# Reshaping a minibinder against NifB

NifB is an enzyme that helps build the FeMo cofactor of nitrogenase, and our target may be a single domain of it. The site spans a helix, the neighboring strand and the stretch near the C-terminus, mixing greasy side chains with charges and exposed backbone.

Target: MSFKVAIASSDGENVNQHFGKADHFLIFEIDDGNYKFLESRSIVPSCGGEETIDHTREQTMKLISDVKAVLVSNIGPQPIETLIANNIVPYMTSMNIDDALKELISLKKFKD

Starting binder: QKERRRRFYRRRMRNAATSILIILERVGMDDAFAEIQDIVESFEGTDEEELEKRLDEIEDEVEKSKKFSPKEKNYFEINYELMRRAIRRYLKLQ

Folding the sequences together gives this model.
Amino acid sequence: MSFKVAIASSDGENVNQHFGKADHFLIFEIDDGNYKFLESRSIVPSCGGEETIDHTREQTMKLISDVKAVLVSNIGPQPIETLIANNIVPYMTSMNIDDALKELISLKKFKD
Amino acid sequence: QKERRRRFYRRRMRNAATSILIILERVGMDDAFAEIQDIVESFEGTDEEELEKRLDEIEDEVEKSKKFSPKEKNYFEINYELMRRAIRRYLKLQ
């Protein structure tokens, strides 16, 4: 019926952020072939010193745990494995957000 | 211009292919991995009907394989659809 998608975007117009470097995600709801913006969700900065990739990834996974897909401009094998294991489809694209969402909505394999 | 649109679909094809190659390598589908690499490099010179048959055969091999979890197969299939769409659109632009 409806589901959510997270988008790594720094300008609100394009999918332009690497999964591991994004400090916030734009959340869209997809419903019956349409989409609407819901909110922006931000990574909470680490307190007390050094940030690790594993800590940031854990925060990101919690932040977007309710989405069915995450749209990013780049992503490596380890984050892909983690996302798949958590039922989130990583979607690598550099299109503007409107085109990216329309493409996603049109995919037969994704709707299920 | 058509050349700008061709570069767009080539990039989209390569992004999807990269995602496919990652999962094929992870699960150990070496023959399928090599076949996808060959297709990416040579599809412009291949008859479209022959290309579609090769792509169908790879998809059937993945479907029958026991090396994938259901989630990994779904990820493959999503990117496979993206790659095939991009190739078809690229070829229509000559």

The 94-residue binder meets the site with helices 1 and 4. Each trial changes the best design so far, the incumbent. All structures and binding effects here are a model's informed guesses, not measurements.

## Glu72Gln + Ile78Met

What do an amide and a flexible side chain do on helix 4?

Prediction: The binder is less likely to bind, by the model. Position 72 only grazes target Ile84 either way. Branched Ile78 rests against target Val89, Lys109 and Phe110, while methionine keeps Val89 and trades the others for Leu107. That poorer fit may be the cost, though neither change is tested alone.

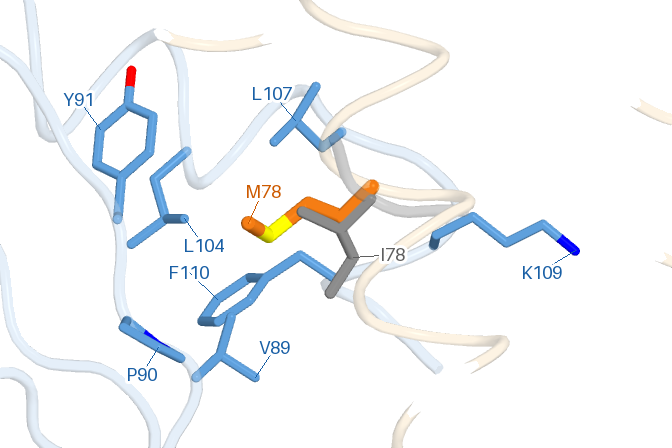
Ile78Met near target Val89, Leu107, Lys109 and Phe110, with the old side chain gray, the new one orange and target residues blue. In every panel, a dashed line is a polar contact in that particular model; some don't hold up in repeat predictions, and the text doesn't count them.

## Tyr75Val

What if an aromatic ring on helix 4 becomes a small branch?

Prediction: The modelled interface improves greatly. Tyrosine lies against target Ile80, Ile84 and Pro90, whereas valine meets Asn87 and Val89. The binder shifts, with helix 1 leaving target Met95 and Pro77 for Met92 and Asn74. The bulky ring may have been preventing a better seating. Val75 carries forward.

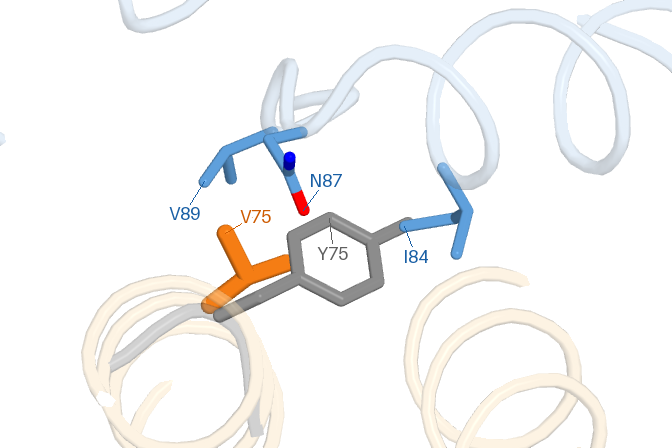
Tyr75Val near target Ile84, Asn87 and Val89, with the old binder laid onto the new pose.

## Arg12Glu + Arg26Lys

What follows when helix 1 swaps out two arginines?

Prediction: The design is predicted to bind far better, and both changes carry forward. Arg12 bonds to the target's Met92 backbone and pairs with Glu103. Glu12 instead hydrogen-bonds to target Thr93 and Ser94, including the latter's backbone, a natural role for a carboxylate. Position 26 makes only glancing contact before and after, so Glu12 is the likelier cause. The pose shifts again, bringing binder Asn15 and Thr18 onto target Met92 and Phe8 back to Met95.

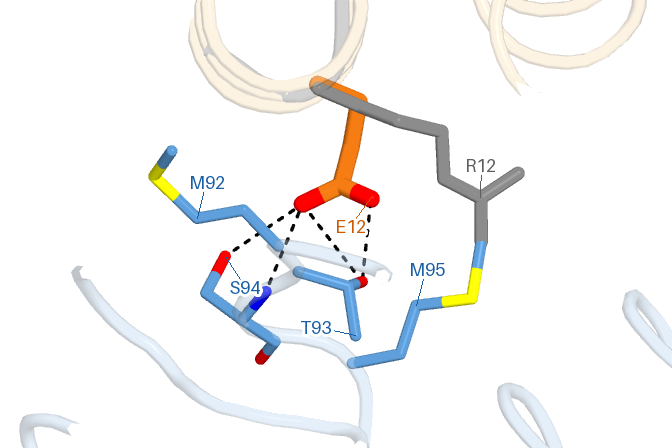
Arg12Glu near target Met92, Thr93, Ser94 and Met95, with the old binder laid onto the new pose.

## Val75Ala + Arg89Lys

How does helix 4 take a smaller residue and a different base?

Prediction: The modelled interface holds steady, so the incumbent stays. Val75 now touches target Ile84, Val89 and Pro90, and alanine retains only Ile84. Lys89 preserves arginine's salt bridge to target Glu103. Shedding tyrosine's bulk apparently matters more than valine's particular contacts.

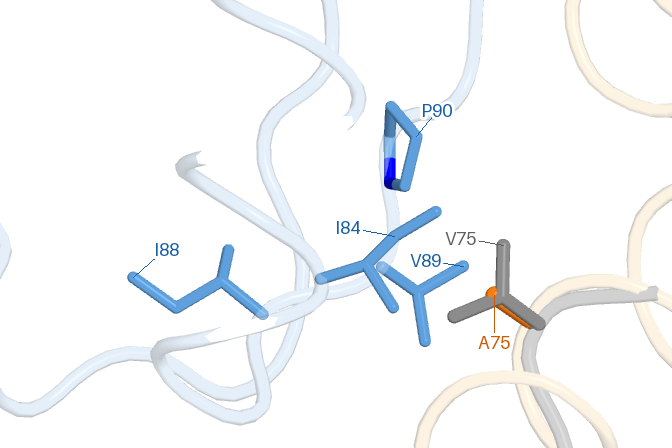
Val75Ala near target Ile84, Val89 and Pro90.

## Glu12Ile

What happens with a hydrophobic residue at binder position 12?

Prediction: The binder is far less likely to bind, by the model, and Glu12 stays. Isoleucine cannot replace the hydrogen bonds to target Thr93 and Ser94, and finds no lasting contact. Binder Lys71 and Asn79 also lose their bonds to the target backbone, suggesting that Glu12 steadies the whole pose.

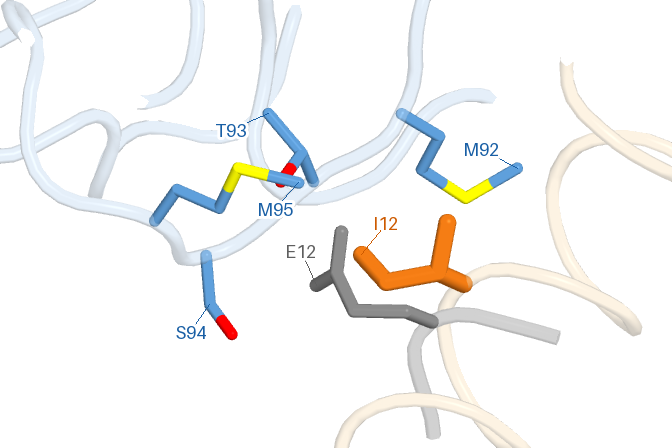
Glu12Ile near target Thr93, Ser94 and Met95.

## Ser19Ile + Ile78Val + Arg85Asn

What comes of enlarging a residue on helix 1 and shortening two on helix 4?

Prediction: The modelled interface improves, and all three changes join the incumbent. Ser19 hardly reaches target Ile80 and Pro90, while isoleucine settles against both and Met92, a good match for this greasy patch. Val78 keeps target Val89 and Phe110 and adds Lys109.

Asn85 gives up arginine's salt bridge to target Glu103 and its contacts with Ser106 and Leu107, leaving a hydrogen bond to Glu103. Nearby, binder Glu81 gains bonds to the backbone of target Lys108 and Lys109. No single change can claim the credit.

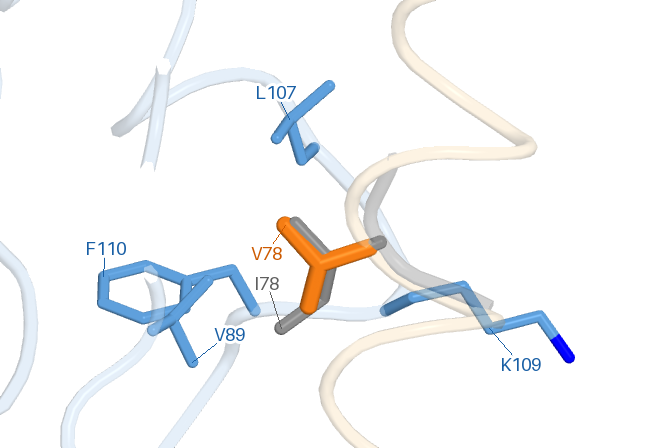
Ile78Val near target Val89, Leu107, Lys109 and Phe110.

## Lys71Arg + Glu77Thr + Glu81Ile

How does helix 4 respond to a new base and two fewer acids?

Prediction: The design is predicted to bind about as well, and the incumbent stands. Arg71 keeps lysine's bond to the target's Ala85 backbone. Thr77 largely withdraws from target Lys109. Ile81 still touches Leu107 and Lys109 but forfeits glutamate's backbone bonds, and binder Glu59 loses its salt bridge to Lys109. These polar contacts seem dispensable.

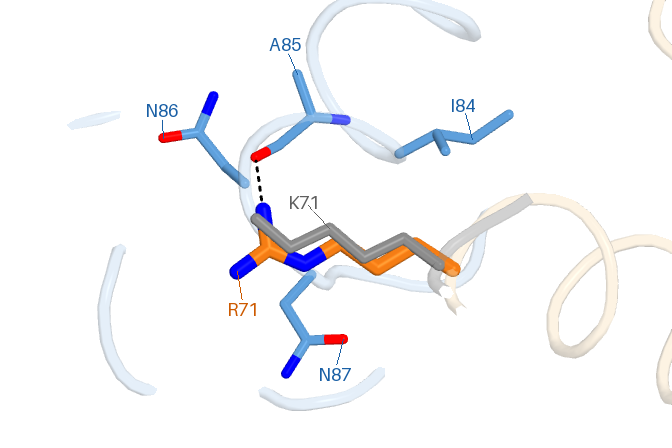
Lys71Arg near target Ile84, Ala85 and Asn87.

## Asn79Gln

Does the length of this helix 4 amide matter?

Prediction: The binder is about as likely to bind, by the model, so Asn79 remains. Both amides donate a hydrogen bond to the target's Pro90 backbone, suggesting room for either length. Binder Glu77 adds a salt bridge to target Lys109 without evident benefit.

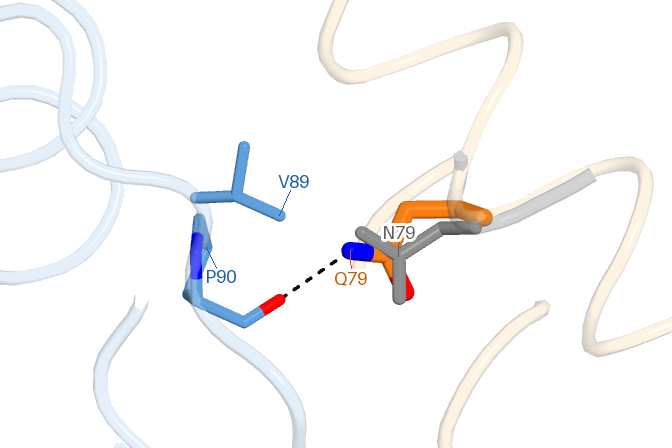
Asn79Gln near target Val89 and Pro90.

## Asn15Ala

What if a helix 1 amide shrinks to a methyl?

Prediction: The modelled interface is essentially unchanged, and Asn15 stays. Both residues lean on target Met92, although binder Ile19 loses touch with it in the variant. This contact apparently needs no polar group.

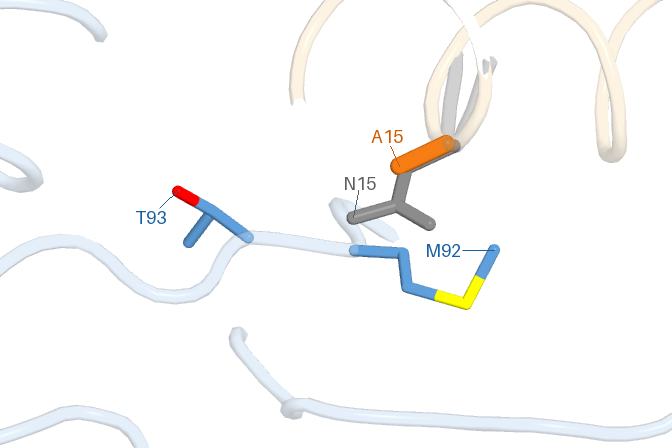
Asn15Ala near target Met92 and Thr93.

## Glu12Asp + Glu77Met + Leu82Tyr

What do a shorter acid, a methionine and a new ring do together?

Prediction: The design is predicted to bind worse and is set aside. Asp12 loses the bonds to target Thr93 and Ser94, and binder Phe8 leaves Met95. Met77 touches target Lys109 as glutamate does. Tyr82 keeps leucine's contacts with target Tyr91, Glu103 and Leu107, adding Met95 and a bond to the Met92 backbone. Aspartate's shorter reach is a plausible culprit, though it is not isolated.

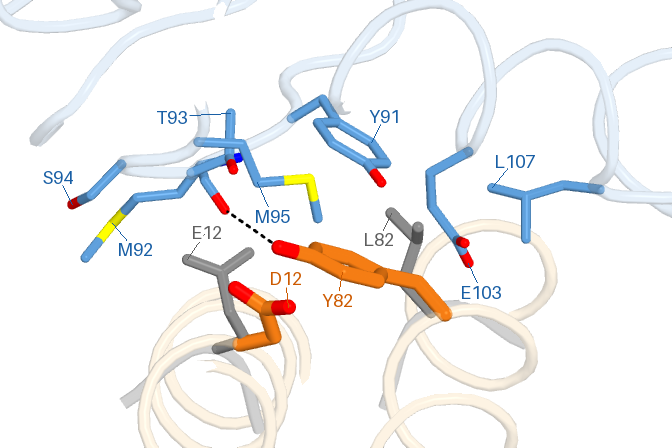
Leu82Tyr and Glu12Asp near target Tyr91, Met92, Thr93, Ser94, Met95 and Glu103.

## Phe8Leu + Glu12Trp

What if helix 1 loses one aromatic and gains another?

Prediction: The modelled interface deteriorates sharply, leaving the incumbent in place. Leu8 fails to maintain phenylalanine's contact with target Met95. Trp12 lies against Met95 and Glu103 but makes none of glutamate's hydrogen bonds. Either change could contribute, and the result echoes Glu12Ile.

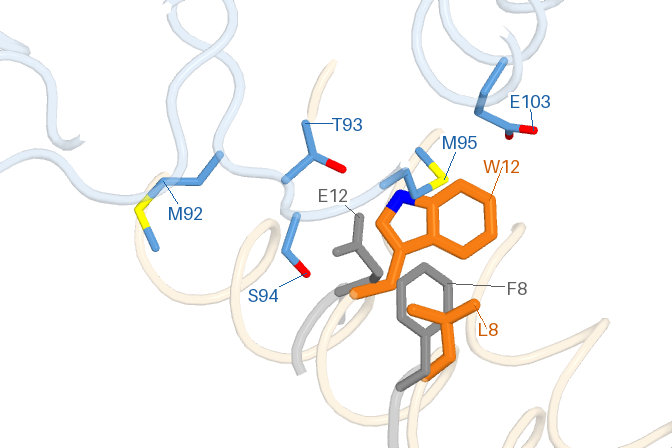
Glu12Trp and Phe8Leu near target Thr93, Ser94, Met95 and Glu103.

## Lys71Ser + Val78Ile

How does helix 4 fare with a serine and a larger branched residue?

Prediction: The design is predicted to bind much as before, so neither change is kept. Ser71 drops lysine's contacts with target Ala85 and Asn87 and bonds to the Ile84 backbone instead. Ile78 shares valine's partners, target Val89, Lys109 and Phe110, so either branched residue seems to fit.

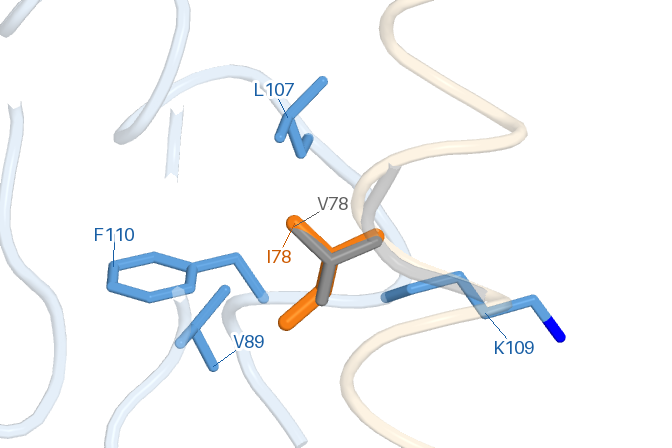
Val78Ile near target Val89, Lys109 and Phe110.

## Glu81Gln

What does neutralizing this helix 4 acid do?

Prediction: The modelled interface neither improves nor deteriorates, and Glu81 stays. Glutamine keeps the bond to the target's Lys108 backbone and loses the one to Lys109, while still touching Leu107 and Lys109. As with Ile81, the charge appears optional.

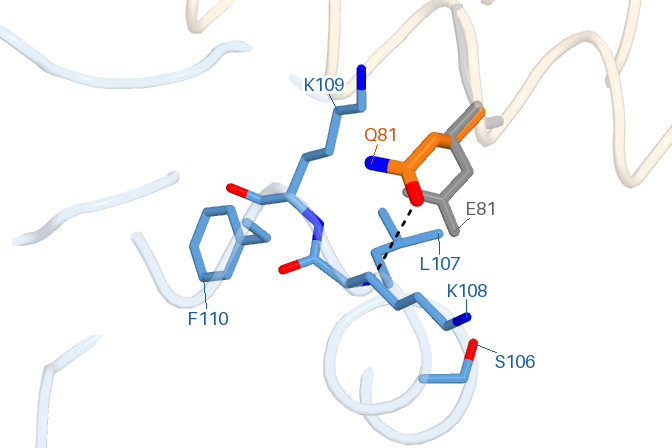
Glu81Gln near target Leu107, Lys108 and Lys109.

## Lys26Glu

What follows a charge reversal at position 26 on helix 1?

Prediction: The binder is about equally likely to bind, by the model, and Lys26 remains. Lysine rests against target Glu81, and glutamate puts a like charge beside it. The contacts don't explain the tolerance, though water may screen the repulsion.

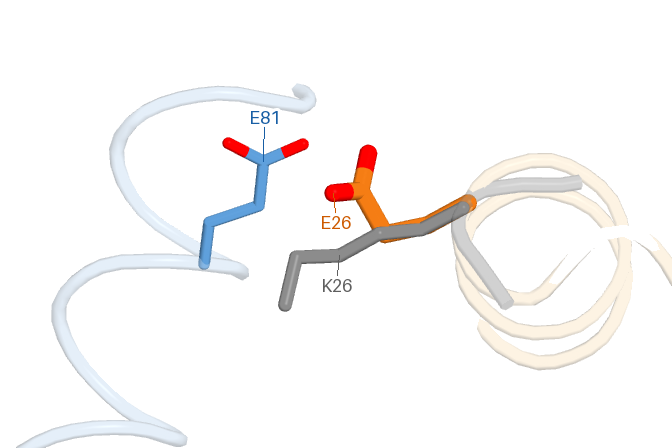
Lys26Glu near target Glu81.

## Lys26Leu + Glu59Tyr

What if helices 1 and 3 each lose a charge?

Prediction: The design is predicted to bind similarly, so the incumbent holds. Leu26 touches target Glu81 as lysine does. Tyr59 loses glutamate's salt bridge to target Lys109 and finds no stable partner. Binder Glu77 pairs with that lysine instead, perhaps compensating.

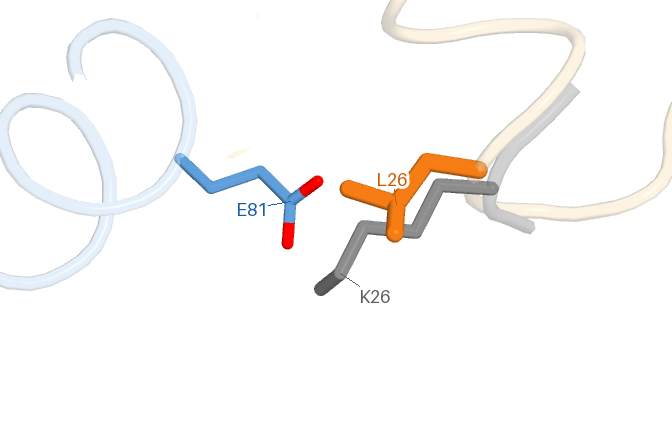
Lys26Leu near target Glu81.

## Glu77Ser

What happens when this helix 4 acid becomes a small alcohol?

Prediction: The modelled interface stays level, and Glu77 is retained. Serine touches target Lys109 just as glutamate does, suggesting that this contact demands neither length nor charge.

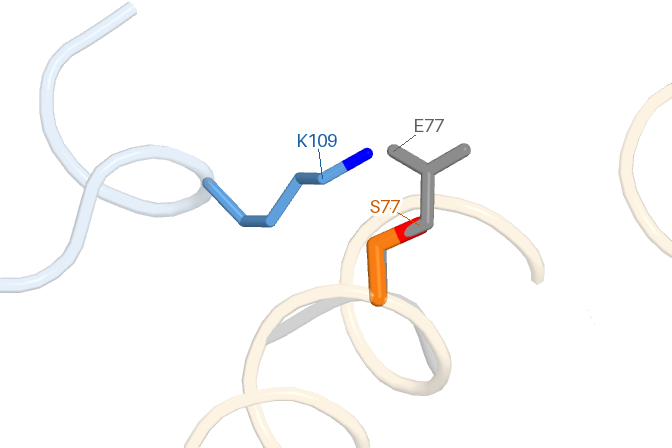
Glu77Ser near target Lys109.

## The resulting design

The best design carries Arg12Glu + Ser19Ile + Arg26Lys + Tyr75Val + Ile78Val + Arg85Asn. It is predicted to bind far better than the start, with a confidently modelled interface.

Final binder: QKERRRRFYRREMRNAATIILIILEKVGMDDAFAEIQDIVESFEGTDEEELEKRLDEIEDEVEKSKKFSPKEKNVFEVNYELMRNAIRRYLKLQ

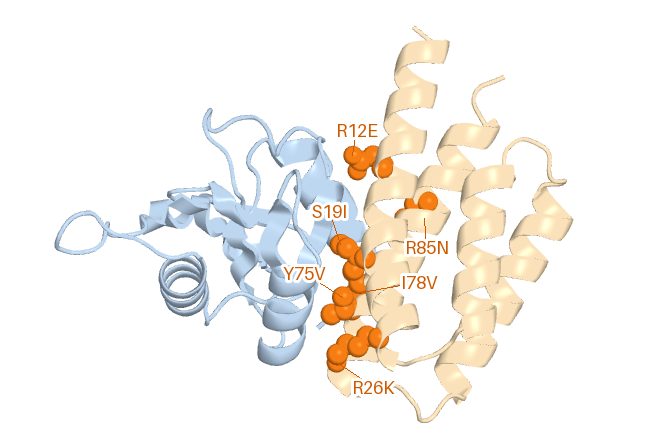
The final complex, with the target pale blue, the binder pale orange and side chains that differ from the start as orange spheres.

## What this target wants

The predictions favor glutamate at binder position 12, reaching target Thr93 and Ser94. Every design that replaces it fares worse, though only isoleucine is tested alone. They also favor a small residue at 75, valine or alanine, beside target Ile84.

Hydrophobic packing surrounds these positions. The favored design sets Ile19 against target Ile80, Pro90 and Met92, Phe8 against Met95, and Leu82 against Tyr91 and Leu107. Valine or isoleucine at 78 suits target Val89 and Phe110. An amide at 79 bonds to the target's Pro90 backbone, while Asn85 and a base at 89 meet Glu103. These preferences are less certain, since most rest on combined changes.

Binder positions 15, 26, 59, 71, 77 and 81 tolerate substitution with little predicted effect. The predictions argue most strongly against tyrosine at 75 and hydrophobic residues at 12, and more tentatively against aspartate at 12 and methionine at 78.